Engineer: The target is the bacterial methylmalonyl-CoA mutase large subunit: MTFNQPPPYSPRVVMAKTSLDGHWRGITIVEHALREAGFEIVLLGMATRDEIMSAVIQEDPDLVGLNVGGRLDLVLSLVDEIAKLESPPPVIVGGIITPSAKRTLEALGVDAFPPGSKLTSIVEAAKRLTNFN

The starting minibinder is: MPRLYYETRDPEDREFYREFERDLDRVYRRLERLDREEAREFIIELLEEGNYWLLERLEYYYFDEEDFRRLLRLR

In silico complex, binder last:
Amino acid sequence: MTFNQPPPYSPRVVMAKTSLDGHWRGITIVEHALREAGFEIVLLGMATRDEIMSAVIQEDPDLVGLNVGGRLDLVLSLVDEIAKLESPPPVIVGGIITPSAKRTLEALGVDAFPPGSKLTSIVEAAKRLTNFN
Amino acid sequence: MPRLYYETRDPEDREFYREFERDLDRVYRRLERLDREEAREFIIELLEEGNYWLLERLEYYYFDEEDFRRLLRLR
């Protein structure tokens, strides 16, 4: 056991759903799983592109989690804009993601979690991307 | 329940939407035959199996937000 080390830093995650369709349960379930794993969560809920970008800039998170709410174009725009930041955080995307959308996201270096993905897989990816254990 | 309408030329994406819609229909048909406590247990099973994205589409039938958070022990 390492004695005298400072307490582990709790990585900060900004989480948002990019749709205004009222479908909130999926992102809430993921939020709960990440909080249980020790992450600090800033949950925007359903948020506009501009609101998400403002929060990412203001919060300077270690990870961004986006839920696709039927607007893959919006998610791709956000991924592109986040990648242009000075120190861009990694991005993970979950939701109702088609096989072609998954390939597109992965080609951009984004981990994608379509239906059938386990919560443990999302938590493991978040830990890896933030160097948190 | 609204269908997932995605006009796409990708046959794999079309099959994905068909499979997801069939799974969702199966879940709804089972829920229709369950009382509230049985439905709660079935929803917990879906969560444990990693089927929580299906739950995203169930929001209008069984629980308001407070009931759903209480079911999942969310605060």
């Amino acid at each position: 056991m390492t004695f005298n080390q400072p307490p582990p830093y709790s990585p900060r995650v900004v989480m948002a759903k990019t749709s205004l369709d009222g479908h909130w349960r999926g992102i809430t379930i993921v939020e709960h799983a990440l909080r249980e794993a020790g992450f600090e969560i800033v949950l925007l809920g359903m948020a506009t592109r501009d609101e998400i970008m403002s929060a990412v800039i203001q919060e300077d998170p270690d990870l961004v989690g986006l839920n696709v709410g039927g607007r893959l174009d919006l998610v791709l725009s956000l991924v592109d804009e986040i990648a242009k930041l000075e120190s861009p955080p990694p991005v993970i995307v979950g939701g109702i993601i088609t096989p072609s959308a998954k390939r597109t996201l992965e080609a951009l270096g984004v981990d994608a979690f379509p239906p059938g993905s386990k919560l443990t897989s999302i938590v493991e990816a978040a830990k890896r991307l933030t160097n948190f254990n | 329940m609204p269908r997932l309408y995605y006009e796409t030329r990708d046959p794999e994406d079309r099959e994905f939407y068909r499979e997801f819609e069939r799974d969702l229909d199966r879940v709804y048909r089972r829920l229709e035959r369950l009382d509230r406590e049985e439905a709660r247990e079935f929803i917990i099973e879906l969560l444990e199996e990693g089927n929580y994205w299906l739950l995203e589409r169930l929001e209008y039938y069984y629980f308001d937000e407070e009931d759903f958070r209480r079911l999942l022990r969310l605060r």

Analyst: Every structure and every change in binding here is a prediction, not a measurement.

Engineer: The first variant is F16I+R57Q. Binder F16 lies against target I96, I97, T98, P99 and P115, and binder R57 against target H23 and I96. Is it better, worse, or the same as our template, the starting design?

Analyst: Far worse, by prediction. The model cannot place the binder reliably, so there are no new contacts to read. Isoleucine may be too small to replace the broad ring, but either mutation could be responsible.

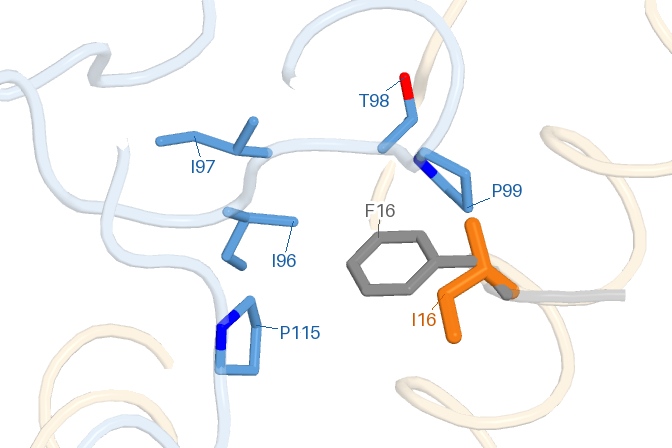
F16I beside target I96, I97, T98, P99 and P115, with the old side chain gray, the new one orange and target residues blue. Only one of the repeated predictions is pictured each time, with dashes for its possible hydrogen bonds; the description keeps to bonds found in a majority of the models.

Engineer: In L47M+R69H, binder L47 rests on target I29, while binder R69 only grazes target T28. Is this worth synthesizing for tighter binding?

Analyst: Probably not; predicted binding looks unchanged. Methionine still meets target I29, and histidine stays at the margin. One flexible hydrophobic side chain seems to stand in for another at 47. The template stays.

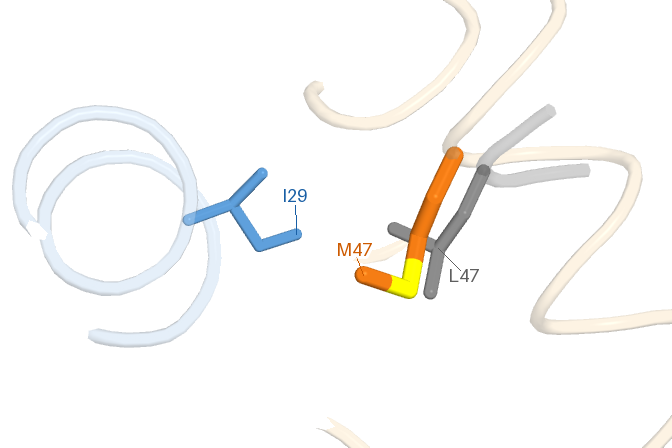
L47M next to target I29.

Engineer: Binder E59 touches target H23, and the backbone of binder F63 hydrogen-bonds to target R25. Categorise E59Q+F63L: affinity-enhancing, affinity-reducing, or affinity-neutral.

Analyst: Affinity-neutral in the model, so it is not kept. The contacts of these loop residues persist. That suggests the charge at 59 is dispensable, and a bond made through the backbone at 63 has no need of an aromatic ring.

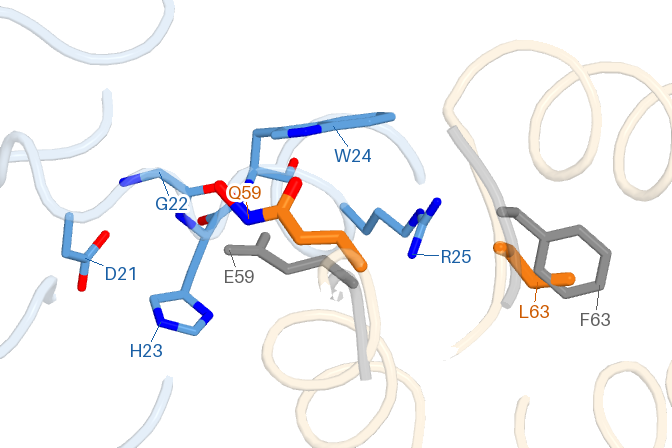
E59Q+F63L with target H23, W24 and R25.

Engineer: L47I+F63L changes the binder's leucine on target I29 and its phenylalanine bonded to target R25. Is it better, worse, or the same as the template?

Analyst: Predicted to be better, and it becomes the template. Binder I47 reaches target L119 as well as I29, and binder L63 keeps the backbone bond. Binder G50 also gains a backbone hydrogen bond to target G116. Isoleucine's branching may fit this hydrophobic patch more closely. It is the likelier contributor, since F63L is also part of a neutral variant, though neither mutation appears alone.

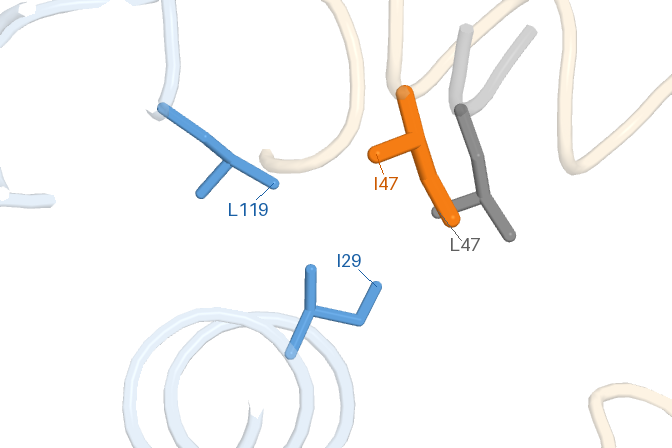
L47I with target I29 and L119.

Engineer: Next is D13Y+L74S. Binder D13 hydrogen-bonds to target T98 and S100, including the S100 backbone, and binder L74 leans on target H32. Is it worth making?

Analyst: No, it is expected to bind far worse. Tyrosine lies against target I96 and T98 without the hydrogen bonds, and serine makes no lasting contact. The binder shifts, and its D10 and E12 lose their salt bridges to target R103. A short carboxylate suits the hydroxyl and backbone groups at the start of a helix, so D13 probably anchors this end, although L74S may add to the loss.

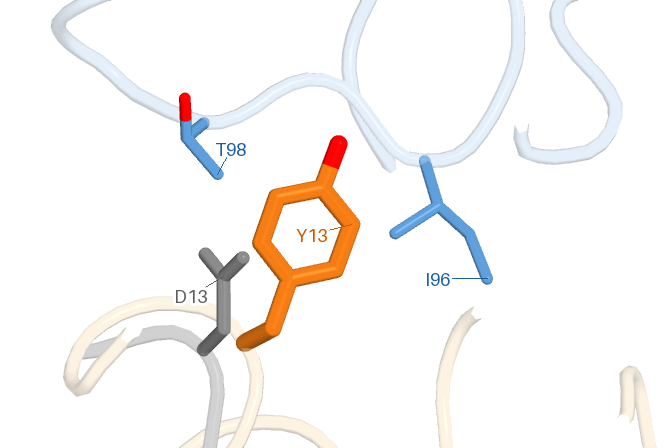
D13Y near target I96 and T98, with the old binder laid onto the new pose.

Engineer: Binder E56 has a salt bridge to target K17 and hydrogen bonds to target H23, G26 and N67. Binder R57 lies on target H23 and I96. How would you categorise E56D+R57Y?

Analyst: Affinity-enhancing, as computed, and both mutations enter the template. Aspartate gives up target K17 and N67 but hydrogen-bonds to the backbone of target W24, R25 and G26. Tyrosine keeps arginine's partners. The shorter acid plausibly nests against the backbone where the target's loop turns into a helix, while the ring offers a firmer packing surface. Their contributions cannot be separated.

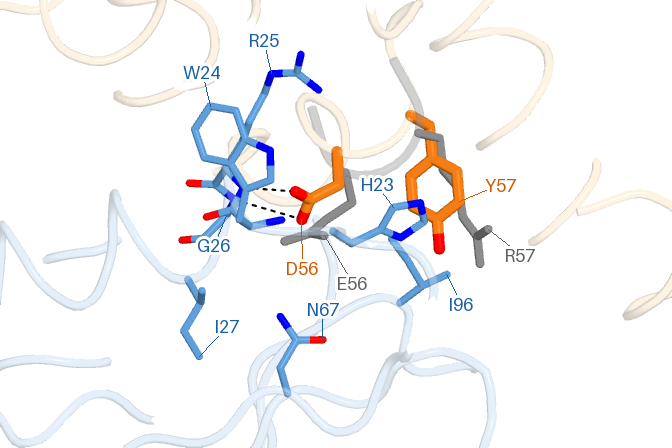
E56D+R57Y among target H23, W24, R25, G26, N67 and I96.

Engineer: F16Y+E48R alters the binder's ring over target I96 through P99 and P115, along with a glutamate that just brushes target K118. Better, worse, or the same?

Analyst: Far worse in the prediction. Tyrosine hydrogen-bonds to the backbone of target I97 but loses target I96 and P115, and arginine remains peripheral. Satisfying the hydroxyl may pull the ring off its hydrophobic seat. A positive charge near target K118 could also hurt.

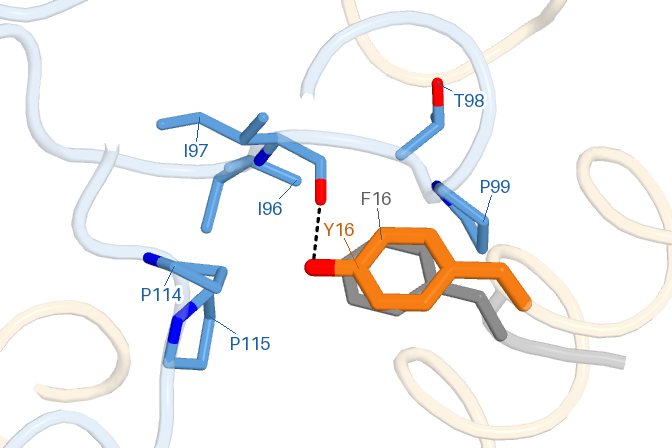
F16Y against target I96, I97, T98, P99 and P115.

Engineer: Binder E12 touches target P99 and forms a salt bridge with target R103, while binder F16 covers the patch around target I96 and P115. Would E12I+F16I be worth synthesizing?

Analyst: No, its modelled binding is much weaker. Binder I12 hardly reaches target P99, and binder I16 retains only that proline. The salt bridges from binder positions 10 and 12 to target R103 disappear. Lost charge pairing and lost aromatic coverage probably both matter.

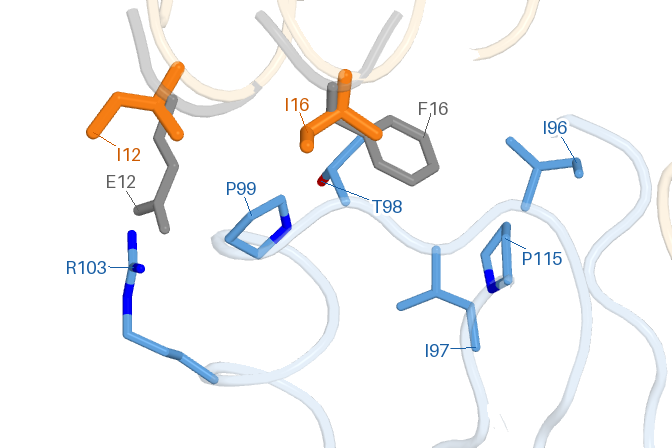
E12I+F16I with target I96, P99, R103 and P115.

Engineer: Binder Y52 sits among target I29, V30, L119 and I122 and hydrogen-bonds to the target S117 backbone. Binder F68 contacts target W24, R25 and I29. Which category fits Y52T+F68L?

Analyst: Affinity-reducing, according to the prediction. Threonine touches only target G26 and I29, and leucine settles on target I29 and H32. The smaller side chains seem to leave hydrophobic surface uncovered, and threonine looks too short to reach target S117.

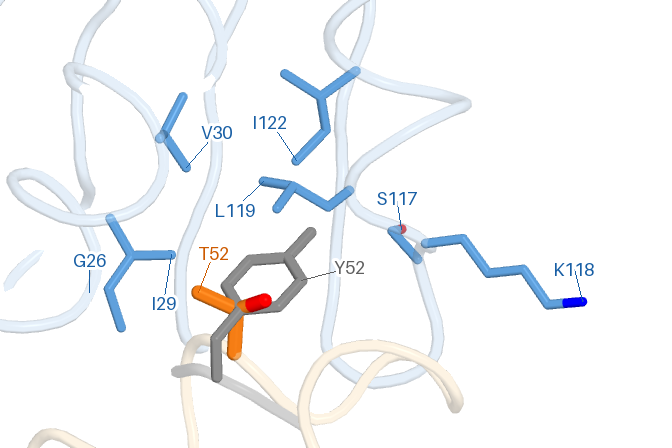
Y52T with target G26, I29, V30, S117, L119 and I122.

Engineer: Y52L+D56I replaces that same binder tyrosine and the aspartate that holds the backbone of target W24 through G26. How does it compare with the template?

Analyst: It is predicted to be worse. Leucine keeps only target I29, and isoleucine meets target I96 instead of that backbone. Neither side chain can hydrogen-bond, which suggests that hydrophobic bulk alone is not enough for this pair of positions.

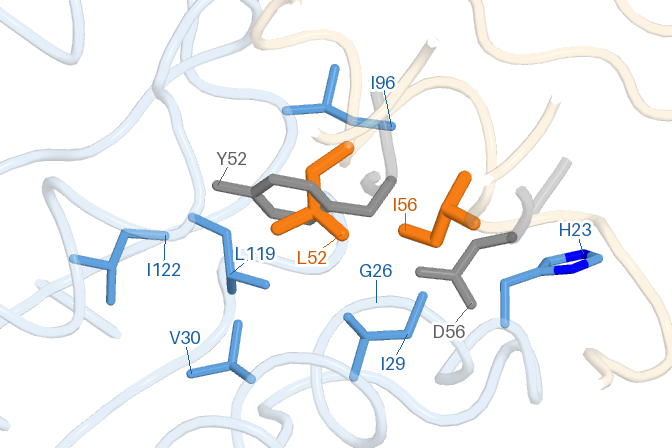
Y52L+D56I near target H23, G26, I29, V30 and I96.

Engineer: Consider E48F+Y52W. Binder E48 skims target K118, and binder Y52 occupies the site between target I29, V30 and L119. Is it worth making for tighter binding?

Analyst: No, the model has it binding far worse. Phenylalanine stays marginal. The new tryptophan keeps the bond to target S117 and spreads onto target G26 and G94, but neighboring binder W53 loses target G26, V30 and G94. The larger ring appears to crowd out its neighbor, though E48F may share the blame.

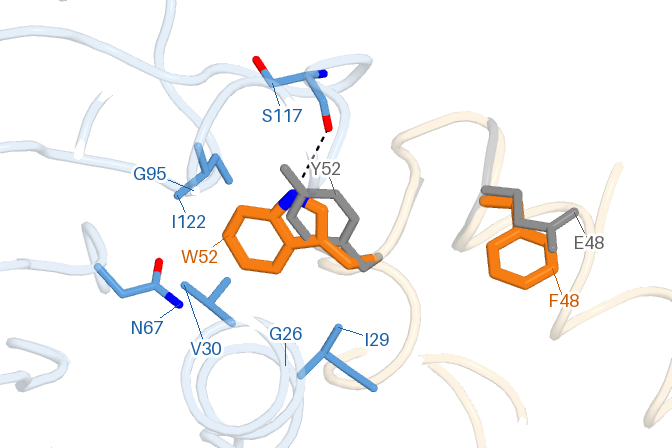
E48F+Y52W with target G26, I29, V30, S117 and I122.

Engineer: Binder D13 bonds to target T98 and S100, whereas binder E49 lightly brushes target G116 and K118. Is D13M+E49S affinity-enhancing, affinity-reducing, or affinity-neutral?

Analyst: Strongly affinity-reducing, as modelled. Methionine touches target T98 without hydrogen bonding, and serine stays at the edge. Binder E12 picks up target S100, but binder D10 and E12 let go of target R103. The resemblance to the D13Y variant supports the idea that aspartate organizes this polar cluster.

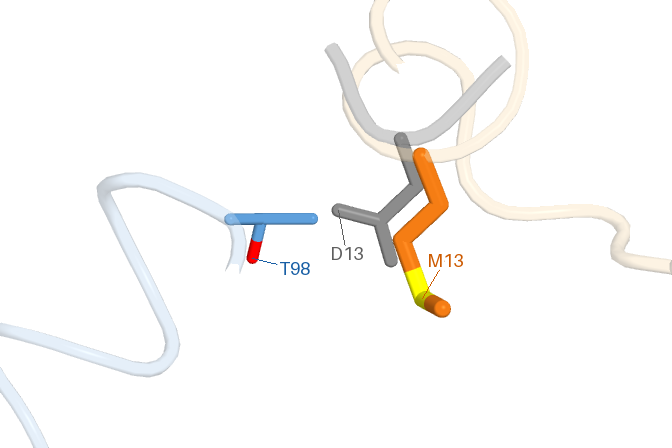
D13M beside target T98, with the old binder laid onto the new pose.

Engineer: In E59D+E65R, binder E59 scarcely meets target R25, and binder E65 rests on target W24. Is it better, worse, or the same?

Analyst: About the same in predicted binding, so the template stands. Aspartate has no stable contact, and arginine still rests on target W24. Either long side chain can presumably lie along that ring in this template, whatever its charge.

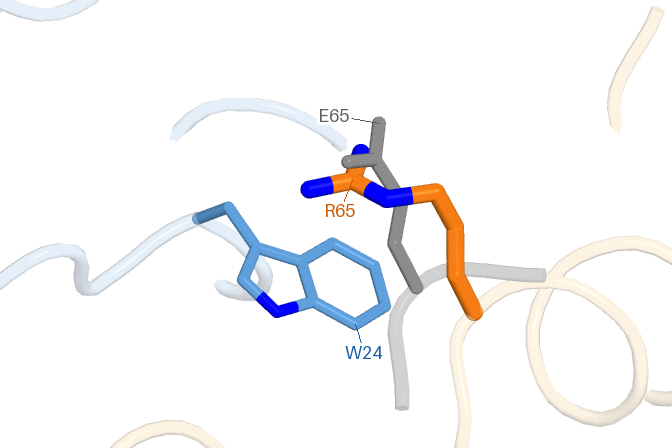
E65R beside target W24.

Engineer: R9D+R75L changes two binder loop arginines, neither in steady contact with the target. Is it worth synthesizing?

Analyst: Yes, likely worth it: predicted binding improves, and this becomes the template. Binder L75 settles on target H32, while binder D9 makes no steady contact. Binder W53 gains target I27 and I96 but loses its bond to target F113, and binder Y52 gives up some packing. Leucine may secure the end of the chain, and aspartate may help through overall charge. Neither effect is isolated.

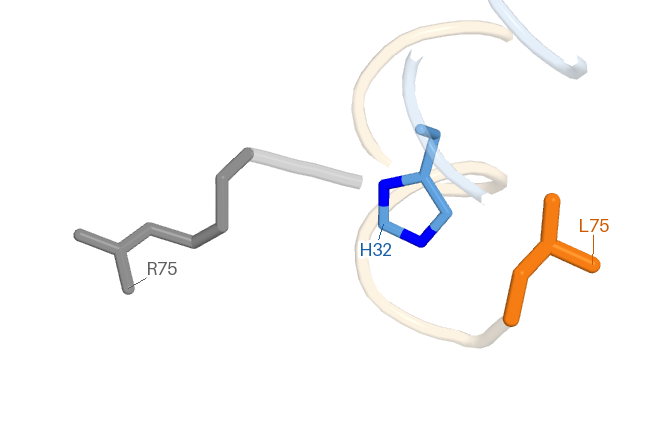
R75L beside target H32, with the old binder laid onto the new pose.

Engineer: In this template, binder D64 and E65 have no lasting target contact. How would you categorise D64E+E65R?

Analyst: Computed to be affinity-reducing. Glutamate grazes target W24 and R25, and arginine lies on that tryptophan. Meanwhile binder L55 leaves target I29, and binder L58 loses its backbone bond to target R25. The new contacts may come at the cost of disturbing the nearby binder loop.

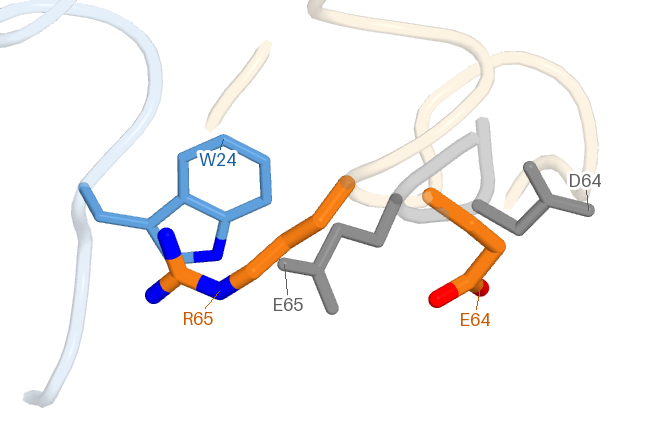
D64E+E65R near target W24.

Engineer: N51F+E65R changes binder N51, which just reaches target G116, and the unengaged binder E65. Better, worse, or the same as the template?

Analyst: Worse, by prediction. Phenylalanine covers target P115 and G116, and arginine meets target W24. However, binder W53 loses target I27 and I96, and binder L55 loses its backbone bond to target R25. The added packing apparently fails to repay the rearrangement, which either mutation could cause.

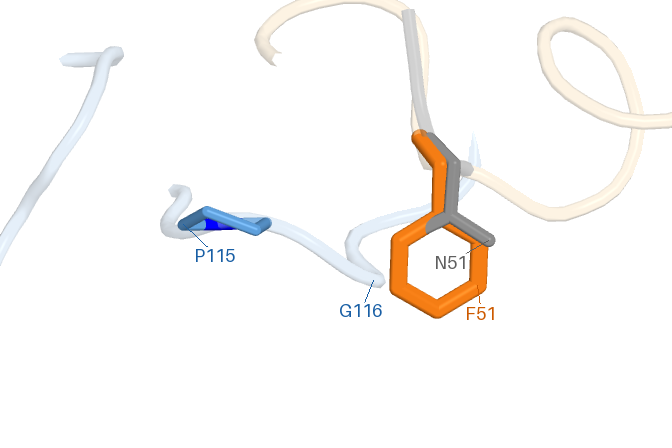
N51F with target P115 and G116.

Engineer: Neither binder Y6, in the first helix, nor binder E65 holds onto the target. Is Y6E+E65R worth making?

Analyst: No, it is expected to bind worse. Glutamate makes no steady contact, and arginine again finds target W24. Binder L55 and L58 lose their backbone bonds to target R25. The recurring losses cast suspicion on E65R, but it is tolerated alongside E59D in the earlier template, so any penalty seems to depend on context.

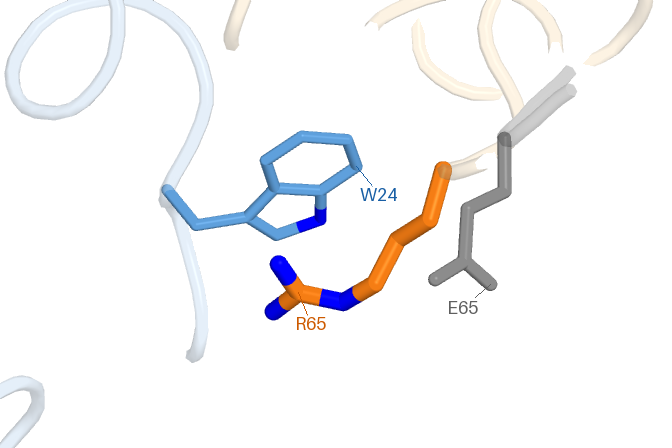
E65R against target W24.

Engineer: Which design comes out best overall?

Analyst: The one carrying R9D+L47I+E56D+R57Y+F63L+R75L, which has a confidently modelled interface and is predicted to bind far better than the start: MPRLYYETDDPEDREFYREFERDLDRVYRRLERLDREEAREFIIELIEEGNYWLLDYLEYYYLDEEDFRRLLRLL

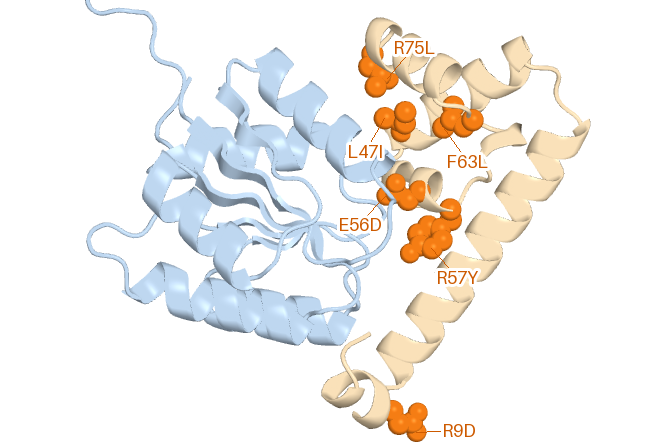
The whole final complex, with the target pale blue, the binder pale orange and side chains that differ from the start as orange spheres.

Engineer: What does this target want from a binder?

Analyst: The predictions favor an aromatic core held in place by short acids, though paired mutations make each assignment an inference. Binder F16 and F20 cover target I96 and P115. Binder Y52 combines hydrophobic packing with a bond to the target S117 backbone, while leaving room for binder W53 against target G26, G94 and G95. Aspartate suits binder position 13, facing target T98 and S100, and position 56, facing the backbone of target W24 through G26. Binder D10 and E12 pair with target R103.

Around that core, the favored design has I47 on target I29, Y57 on target H23 and I96, and L75 on target H32. Binder positions 59 and 63 appear more tolerant. The predictions argue against replacing the aspartates at 13 and 56 with hydrophobic residues, shrinking F16 or giving it a hydroxyl, making Y52 smaller or larger, and adding contacts at the rim that loosen the binder's backbone bonds to target R25.